The target is U6 snRNA-associated Sm-like protein LSm3.

Target sequence: MSTAASPAAPAATTNPPVQSSVEEPLDLVRLSLDENIYVKLRGDRELRGKLHAFDQHLNMVLGDVEENVTHVDLNPETQEEIVRTTSRKVDMLFVRGDGVILVSPPAKAV

Starting binder sequence: SPEEEETLKAAIPLVIIVAKKMGMDVEIERSSGSGITFNFPSENGLRIKAEWDKEYEEFVMKIEEVN

Predicted complex (target, then binder):
């Protein structure tokens, strides 16, 4: 969230008190309706998909979803960490909002 | 399960919104034990089948053809 309080210039002077940094995730999500978005979920899961619908609790329906899950294993003999990523595609997915950590426009990198 | 039922109650309105955006009517058919089917009577030949994923506590959905 960029509260952008760094301005040098109070460009919109009425940076109205808006303590209204209503930078609620809902505002970002609403602007992203019908766009491809990135959603980070608990459990080391990441989603990319088109946002079809959402509600005030961040429950969401996504379409054309690509899901990536990261697993970390440890070789007990060498203590080396082995990281692997599992990917799958899902036509549509309903996601509960209480599992959402972050919602943002699509990221270019994985 | 209580988690499944709570999640379903939240999902139904959103799936209906999606169906209406596509210009489709939807009927909901619950089946015991395996999931929920969203039928599109005005679009004979299509339905959305939602299955509960216990590991992630969510519904995974797929568009299917019906006979």
């Amino acid at each position: 969230m960029s509260t952008a309080a760094s301005p040098a210039a109070p460009a919109a002077t009425t940076n109205p008190p808006v303590q209204s940094s209503v930078e609620e995730p809902l505002d970002l999500v609403r602007l992203s309706l019908d766009e491809n978005i990135y959603v980070k979920l608990r459990g080391d899961r990441e989603l990319r998909g088109k946002l079809h619908a959402f509600d005030q609790h961040l429950n969401m329906v996504l379409g054309d979803v690509e899901e990536n899950v990261t697993h970390v294993d440890l070789n007990p003999e060498t203590q080396e960490e082995i990281v692997r990523t599992t990917s799958r595609k899902v036509d549509m997915l309903f996601v509960r909002g209480d599992g959402v950590i972050l919602v943002s426009p699509p990221a270019k990198a994985v | 399960s209580p988690e499944e039922e709570e999640t379903l109650k939240a999902a139904i309105p959103l799936v209906i919104i999606v169906a209406k955006k596509m210009g489709m009517d939807v009927e909901i058919e619950r089946s015991s034990g395996s999931g929920i089917t969203f039928n599109f009577p005005s679009e004979n030949g299509l339905r959305i089948k939602a299955e509960w994923d216990k590991e992630y506590e969510e519904f995974v959905m797929k568009i299917e053809e019906v006979n």

Every structure and every effect on binding described here comes from computation, not measurement.

## Aromatics at 6, 56 and 58

What does E6W+Y56W+E58F do to the starting binder, our first reference? Its Glu6 and Glu58 form salt bridges with the target's Arg96 and Arg45, respectively, and its Tyr56 rests on Arg45.

The candidate is predicted to be deleterious. Trp6 lies against Arg96 and Trp56 spreads over Arg45 and its neighbors, but Phe58 makes only glancing contact. The added packing may not repay the lost salt bridges.

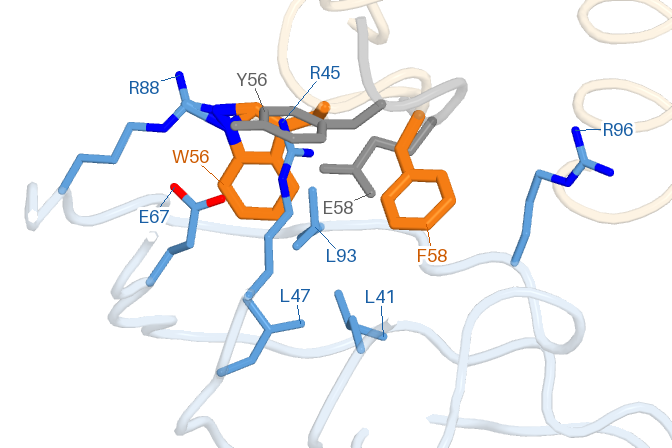
Y56W+E58F near the target's Arg45, Glu67 and Arg88, with old side chains gray, new ones orange and target residues blue. Only one of the repeated predictions is pictured each time, with dashes for its possible hydrogen bonds; the text goes by what most predictions agree on, which may be fewer bonds.

## Two charges and a ring

How about T7D+Y56K+M61F? The binder's Thr7 touches the target's Phe94 and Arg96, Tyr56 meets Arg45, and Met61 lies along the target's Met92, Leu93 and Phe94.

The predicted effect is deleterious. Phe61 keeps the methionine's contacts and Asp7 pairs with Arg96, but Asp7 leaves Phe94, and Lys56 is probably repelled by the target's Arg88.

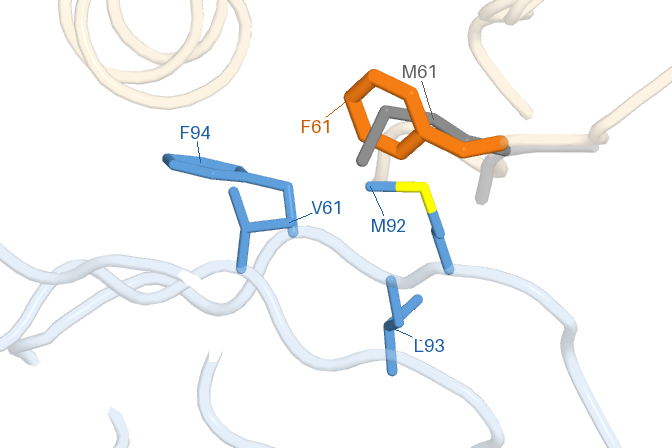
M61F beside the target's Met92, Leu93 and Phe94.

## Lysine at 11

What follows from E6D+A11K+Y56L, where the binder's Glu6, Ala11 and Tyr56 touch the target's Arg96, Phe94 and Arg45, respectively?

The combination is predicted to be strongly deleterious, and no reliable complex emerges. A charge crowded against Phe94 is one possible cause.

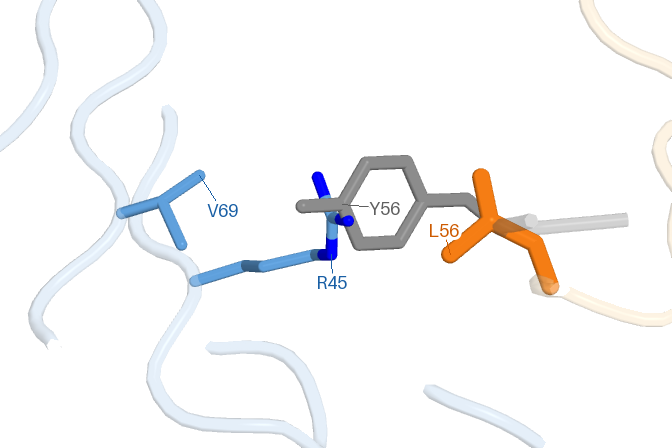
Y56L near the target's Arg45 and Val69.

## Charges along the helix

Consider A11I+L14K+V15D+Y56F. The binder's Leu14 nestles among the target's Ala53, Phe54, Asn59, Met60, Val61 and Phe94. Ala11 touches Phe94, Val15 grazes Val61, and Tyr56 meets Arg45. What should we expect?

The prediction is strongly deleterious, with the binder's placement uncertain. Burying charge in a largely nonpolar patch is likely costly.

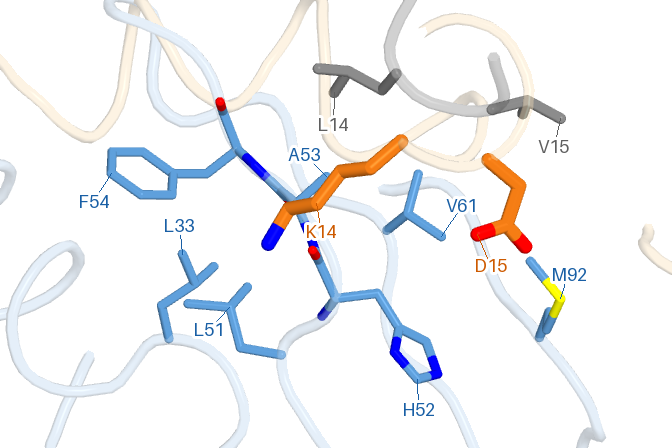
L14K+V15D, overlaid on the earlier pose, near the target's Ala53, Phe54 and Val61.

## Glutamate at 18

Where does A11I+V18E+I48V lead? The binder's Ala11 contacts the target's Phe94, Val18 its His52 and Val61, and Ile48 its Met92.

This candidate is predicted to be strongly deleterious and finds no dependable pose. Glutamate may fit poorly where a compact nonpolar side chain sat.

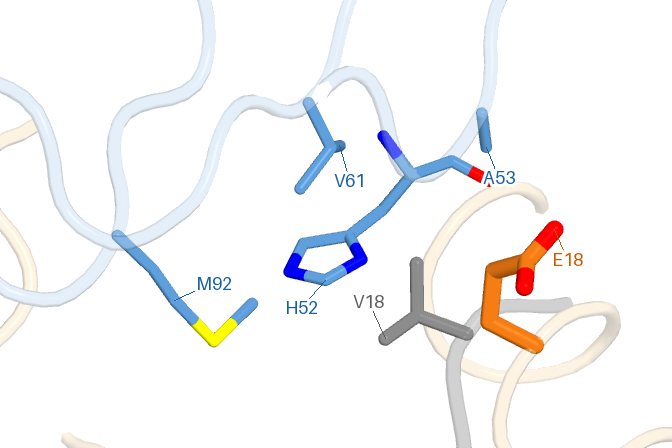
V18E, overlaid on the earlier pose, near the target's His52 and Val61.

## Proline at 18

And V18P+E57L+I63N? The binder's Val18 rests on the target's His52 and Val61, Glu57 pairs with its Arg42, and Ile63 brushes its Asp91.

A strongly deleterious effect is predicted, without a trustworthy complex. Proline lacks the backbone NH that a helix uses, so it may distort this one.

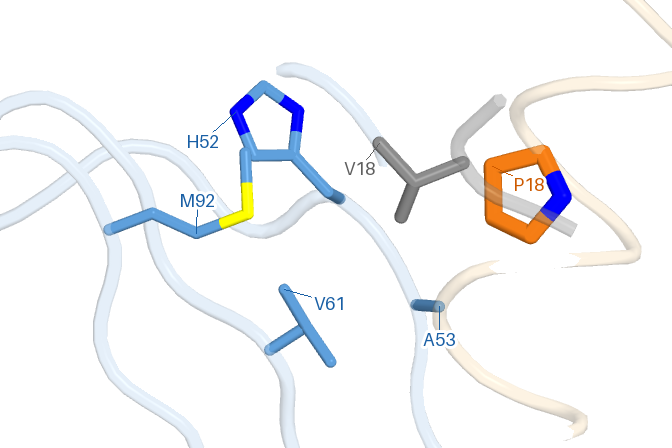
V18P near the target's His52 and Val61.

## Phenylalanine at 14

What happens with E6D+T7V+L14F+E58Y? The binder's Glu6 and Thr7 engage the target's Arg96, Leu14 fills the patch around its Phe54, and Glu58 pairs with its Arg45.

The set is predicted to be strongly deleterious, leaving the pose unresolved. The ring may not fit leucine's space, though polar contacts change too.

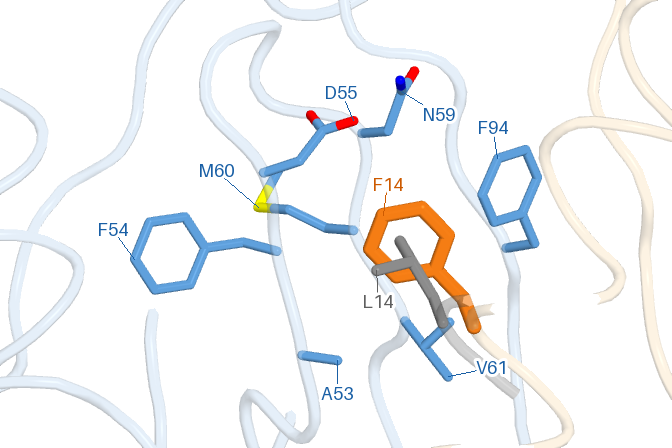
L14F among the target's Ala53, Phe54 and Val61.

## Reshuffling nonpolar side chains

How does E6Q+A11V+V15F+F59I fare? The binder's Glu6 pairs with the target's Arg96, Ala11 touches Phe94, Val15 skims Val61, and Phe59 makes a backbone hydrogen bond with Phe94.

It is predicted to be deleterious. Val11 and Ile59 both touch Phe94, and Phe15 reaches the target's Met92. But Gln6 loses the salt bridge, and the binder's Ile48, Val60 and Met61 each shed a contact, suggesting disturbed strand packing.

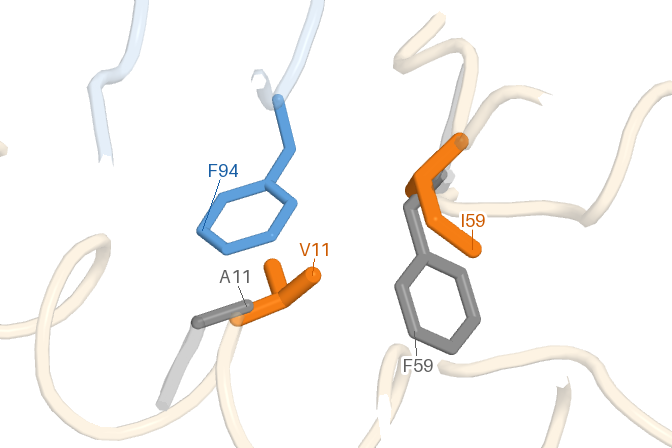
F59I+A11V beside the target's Phe94.

## Positions 14 and 60

What of L14F+V60A, with the binder's Leu14 in the target's Phe54 patch and Val60 against its Val90 and Leu93?

The pair is predicted to be strongly deleterious, with no convincing pose. Phe14 is again suspect, but Ala60 could also leave a gap.

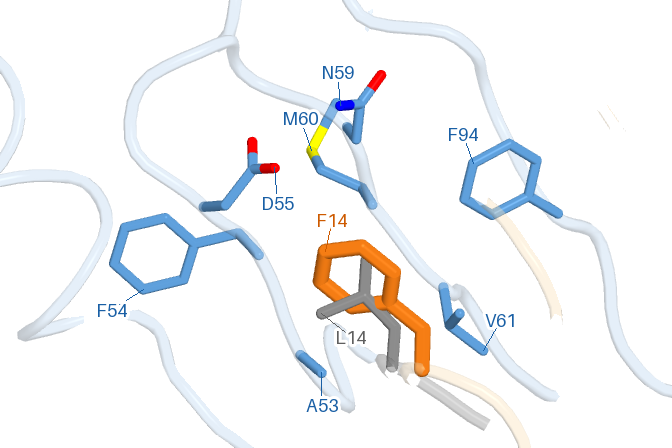
L14F near the target's Phe54, Met60 and Val61.

## Exchanging glutamates

Now take E3D+E6A+A11M+E58T. The binder's Glu3 grazes the target's Arg96, Glu6 pairs with it, and Ala11 touches Phe94. Glu58 pairs with Arg45 but lies near the target's Glu67. What is the net effect?

The candidate is predicted to be beneficial and becomes the reference. Asp3 still grazes Arg96, Ala6 loses contact, and Met11 lies on Phe94. Thr58 hydrogen-bonds to the Phe94 backbone and touches Arg96. Relieving repulsion from Glu67 may help, though no substitution is isolated.

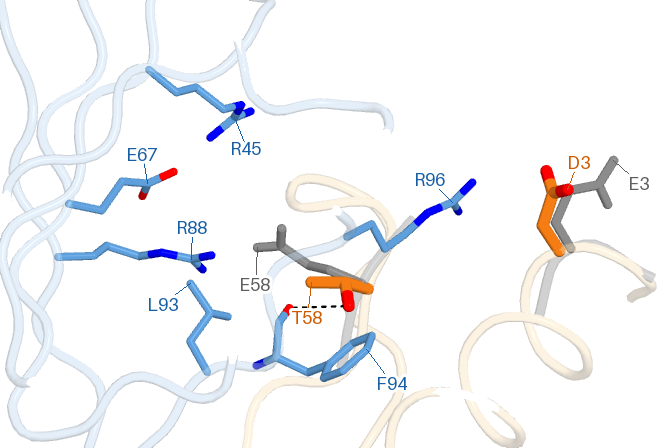
E58T+E3D near the target's Arg45, Glu67, Phe94 and Arg96.

## Polar residues at 14 and 61

What does L14T+D53W+M61N bring? The binder's Leu14 sits on the target's Phe54 patch, Asp53 has paired with its Arg88, and Met61 covers its Met92 through Phe94.

The outcome is predicted to be strongly deleterious, and no clear pose forms. Two nonpolar anchors become smaller and polar, probably stripping away packing.

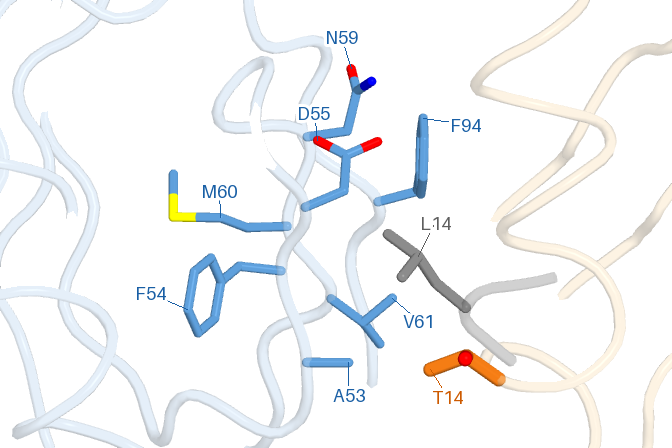
L14T near the target's Ala53, Phe54 and Val61.

## The start of the helix

What about D3V+T7A+L46I? The binder's Asp3 brushes the target's Arg96, Thr7 touches Phe94 and Arg96, and Leu46 has no lasting target contact.

These substitutions are predicted to be beneficial, giving a new reference. Val3 rests on Arg96, Ala7 keeps both partners, and Ile46 stays out of contact. The binder's Ala10 reaches the target's Asn59 and Leu14 regains Phe94, so the helix may seat more snugly.

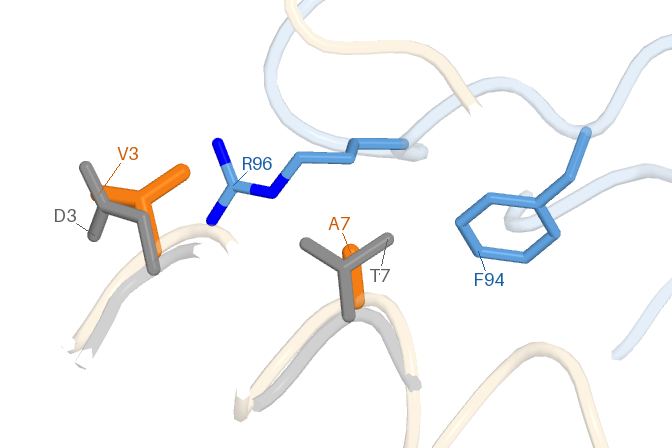
T7A+D3V beside the target's Phe94 and Arg96.

## Tyrosine at 10

How will A10Y+V18I+F59S turn out? The binder's Ala10 touches the target's Asn59 and Phe94, Val18 its His52, and Phe59 its Phe94.

Strongly deleterious is the prediction, with no reliable placement. Tyrosine may crowd the helix face, while serine removes a ring from Phe94.

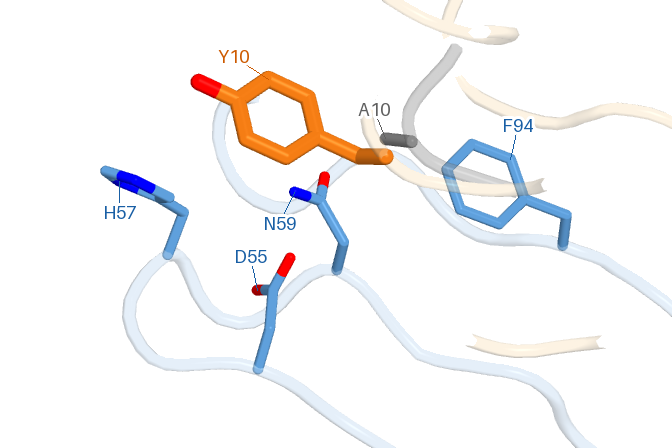
A10Y near the target's Asp55, Asn59 and Phe94.

## Tyrosine at 14

Next comes V3I+M11Q+L14Y+Y56N. The binder's Val3 meets the target's Arg96, Met11 and Leu14 share its Phe94, and Tyr56 touches its Arg45 and Val69. What changes?

The candidate is predicted to be strongly deleterious, and its pose is uncertain. Leucine's particular shape may matter, as may nonpolar cover for Phe94.

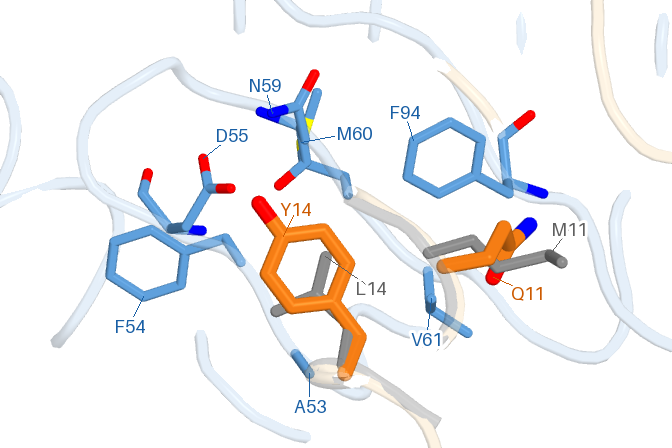
L14Y+M11Q, overlaid on the earlier pose, near the target's Phe54 and Phe94.

## Aspartate at 11

What would M11D+Y56I+T58F+K62E do? The binder's Met11 contacts the target's Phe94, Tyr56 its Arg45 and Val69, and Thr58 its Val95, while Lys62 skims its Asp91.

The effect is predicted to be strongly deleterious, with no credible complex. As with lysine earlier, charge at 11 may suit Phe94 poorly.

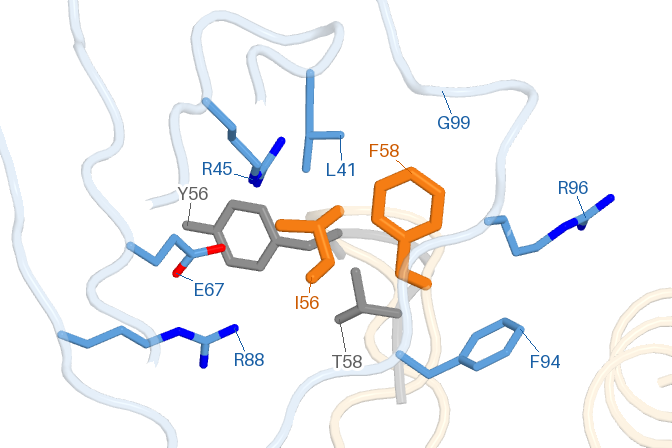
T58F+Y56I near the target's Arg45, Glu67 and Arg96.

## Two loops and position 59

How does S32G+N44L+F59W compare? The binder's Ser32 and Asn44 make no steady target contact, while Phe59 meets the target's Phe94 through backbone and side chain.

The trio is predicted to be deleterious. Trp59 keeps both interactions, but the binder's Val3, Leu14 and Thr58 each lose a packing partner. The contacts do not reveal which substitution is responsible.

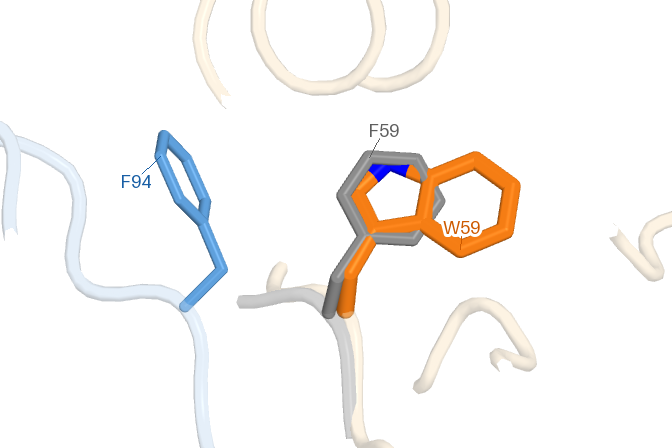
F59W beside the target's Phe94.

## Helix and strand together

What results from A7Y+K21T+T58D+F59M? The binder's Ala7 and Phe59 touch the target's Phe94, and Thr58 its Val95. Lys21 pairs with the target's Asp34 and hydrogen-bonds to its His52 backbone.

This is predicted to be strongly deleterious. Tyr7 and Met59 still touch Phe94, but Thr21 loses both links, perhaps loosening the helix. Asp58 pairs with the target's Arg45 and Arg88, yet sits near Glu67.

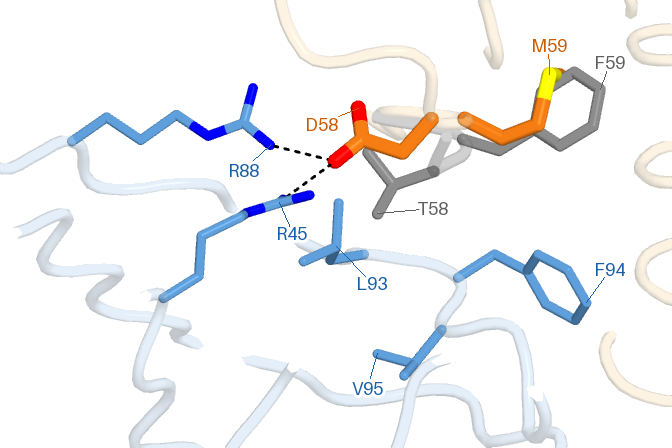
T58D+F59M near the target's Arg45, Arg88 and Phe94.

## Neighboring aromatics

And F59W+V60Y, where the binder's Phe59 lies on the target's Phe94 and Val60 on its Val90 and Leu93?

The pair is predicted to be beneficial and is carried forward as the reference. Trp59 keeps its Phe94 contacts. Tyr60 retains valine's partners and adds hydrogen bonds to the target's Arg45, Glu67 and Arg88. Tyrosine is the likelier contributor, since its ring can pack while its hydroxyl reaches charged groups.

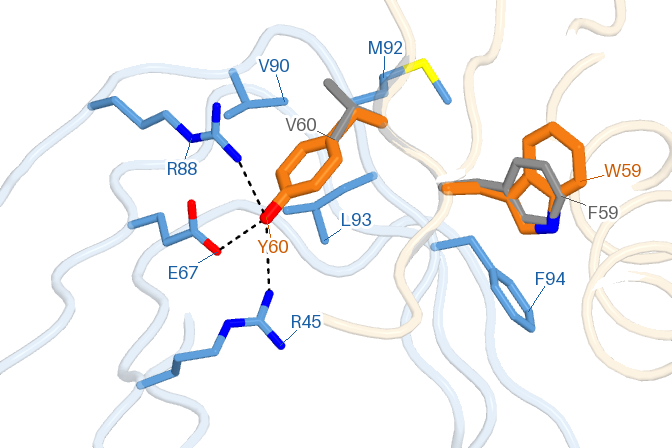
V60Y+F59W near the target's Arg45, Glu67, Arg88 and Phe94.

## Revisiting 58 and 60

What does T58E+Y60V do? The binder's Thr58 hydrogen-bonds to the target's Arg45, and Tyr60 to Arg45, Glu67 and Arg88.

Restoring the original residues is predicted to be deleterious. Glu58 pairs with both arginines but again neighbors Glu67, while Val60 keeps only the target's Val90 and Leu93. Neutral hydroxyls seem to suit this mixed-charge cluster better.

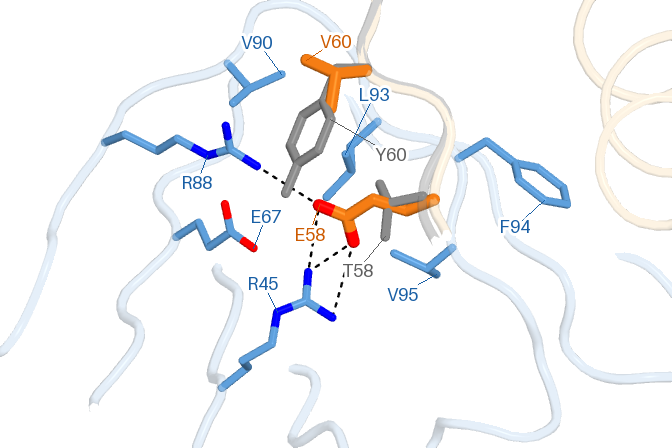
Y60V+T58E near the target's Arg45, Glu67 and Arg88.

## What the target asks of a binder

The best design is the F59W+V60Y candidate, with a confidently modelled interface and predicted binding far better than at the start.

Final sequence: SPVEEAALKAMIPLVIIVAKKMGMDVEIERSSGSGITFNFPSENGIRIKAEWDKEYETWYMKIEEVN

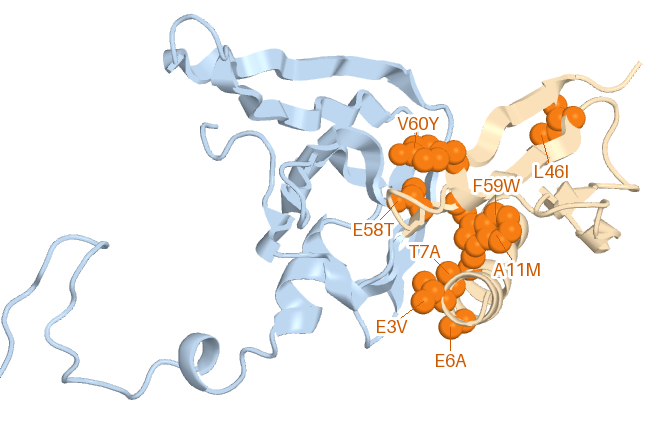
The final complex, with the target pale blue, the binder pale orange and side chains that differ from the start as orange spheres.

The predictions favor a nonpolar helix face on the binder: Val3 against the target's Arg96, small Ala7 and Ala10 with Met11 around its Phe94, Leu14 in its Phe54 patch, and Val18 on its His52. Lys21 adds a salt bridge to the target's Asp34.

On the binder's strand, they favor Trp59 and Met61 pairing backbones with the target's Phe94 and Met92 while packing there. Tyr56, Thr58 and Tyr60 offer uncharged polar groups to the target's cluster of Arg45, Glu67 and Arg88.

They disfavor replacing the binder's Leu14 or Val18, charge at 11, and an acid at 58. Because substitutions always came in groups, each of these preferences remains an inference.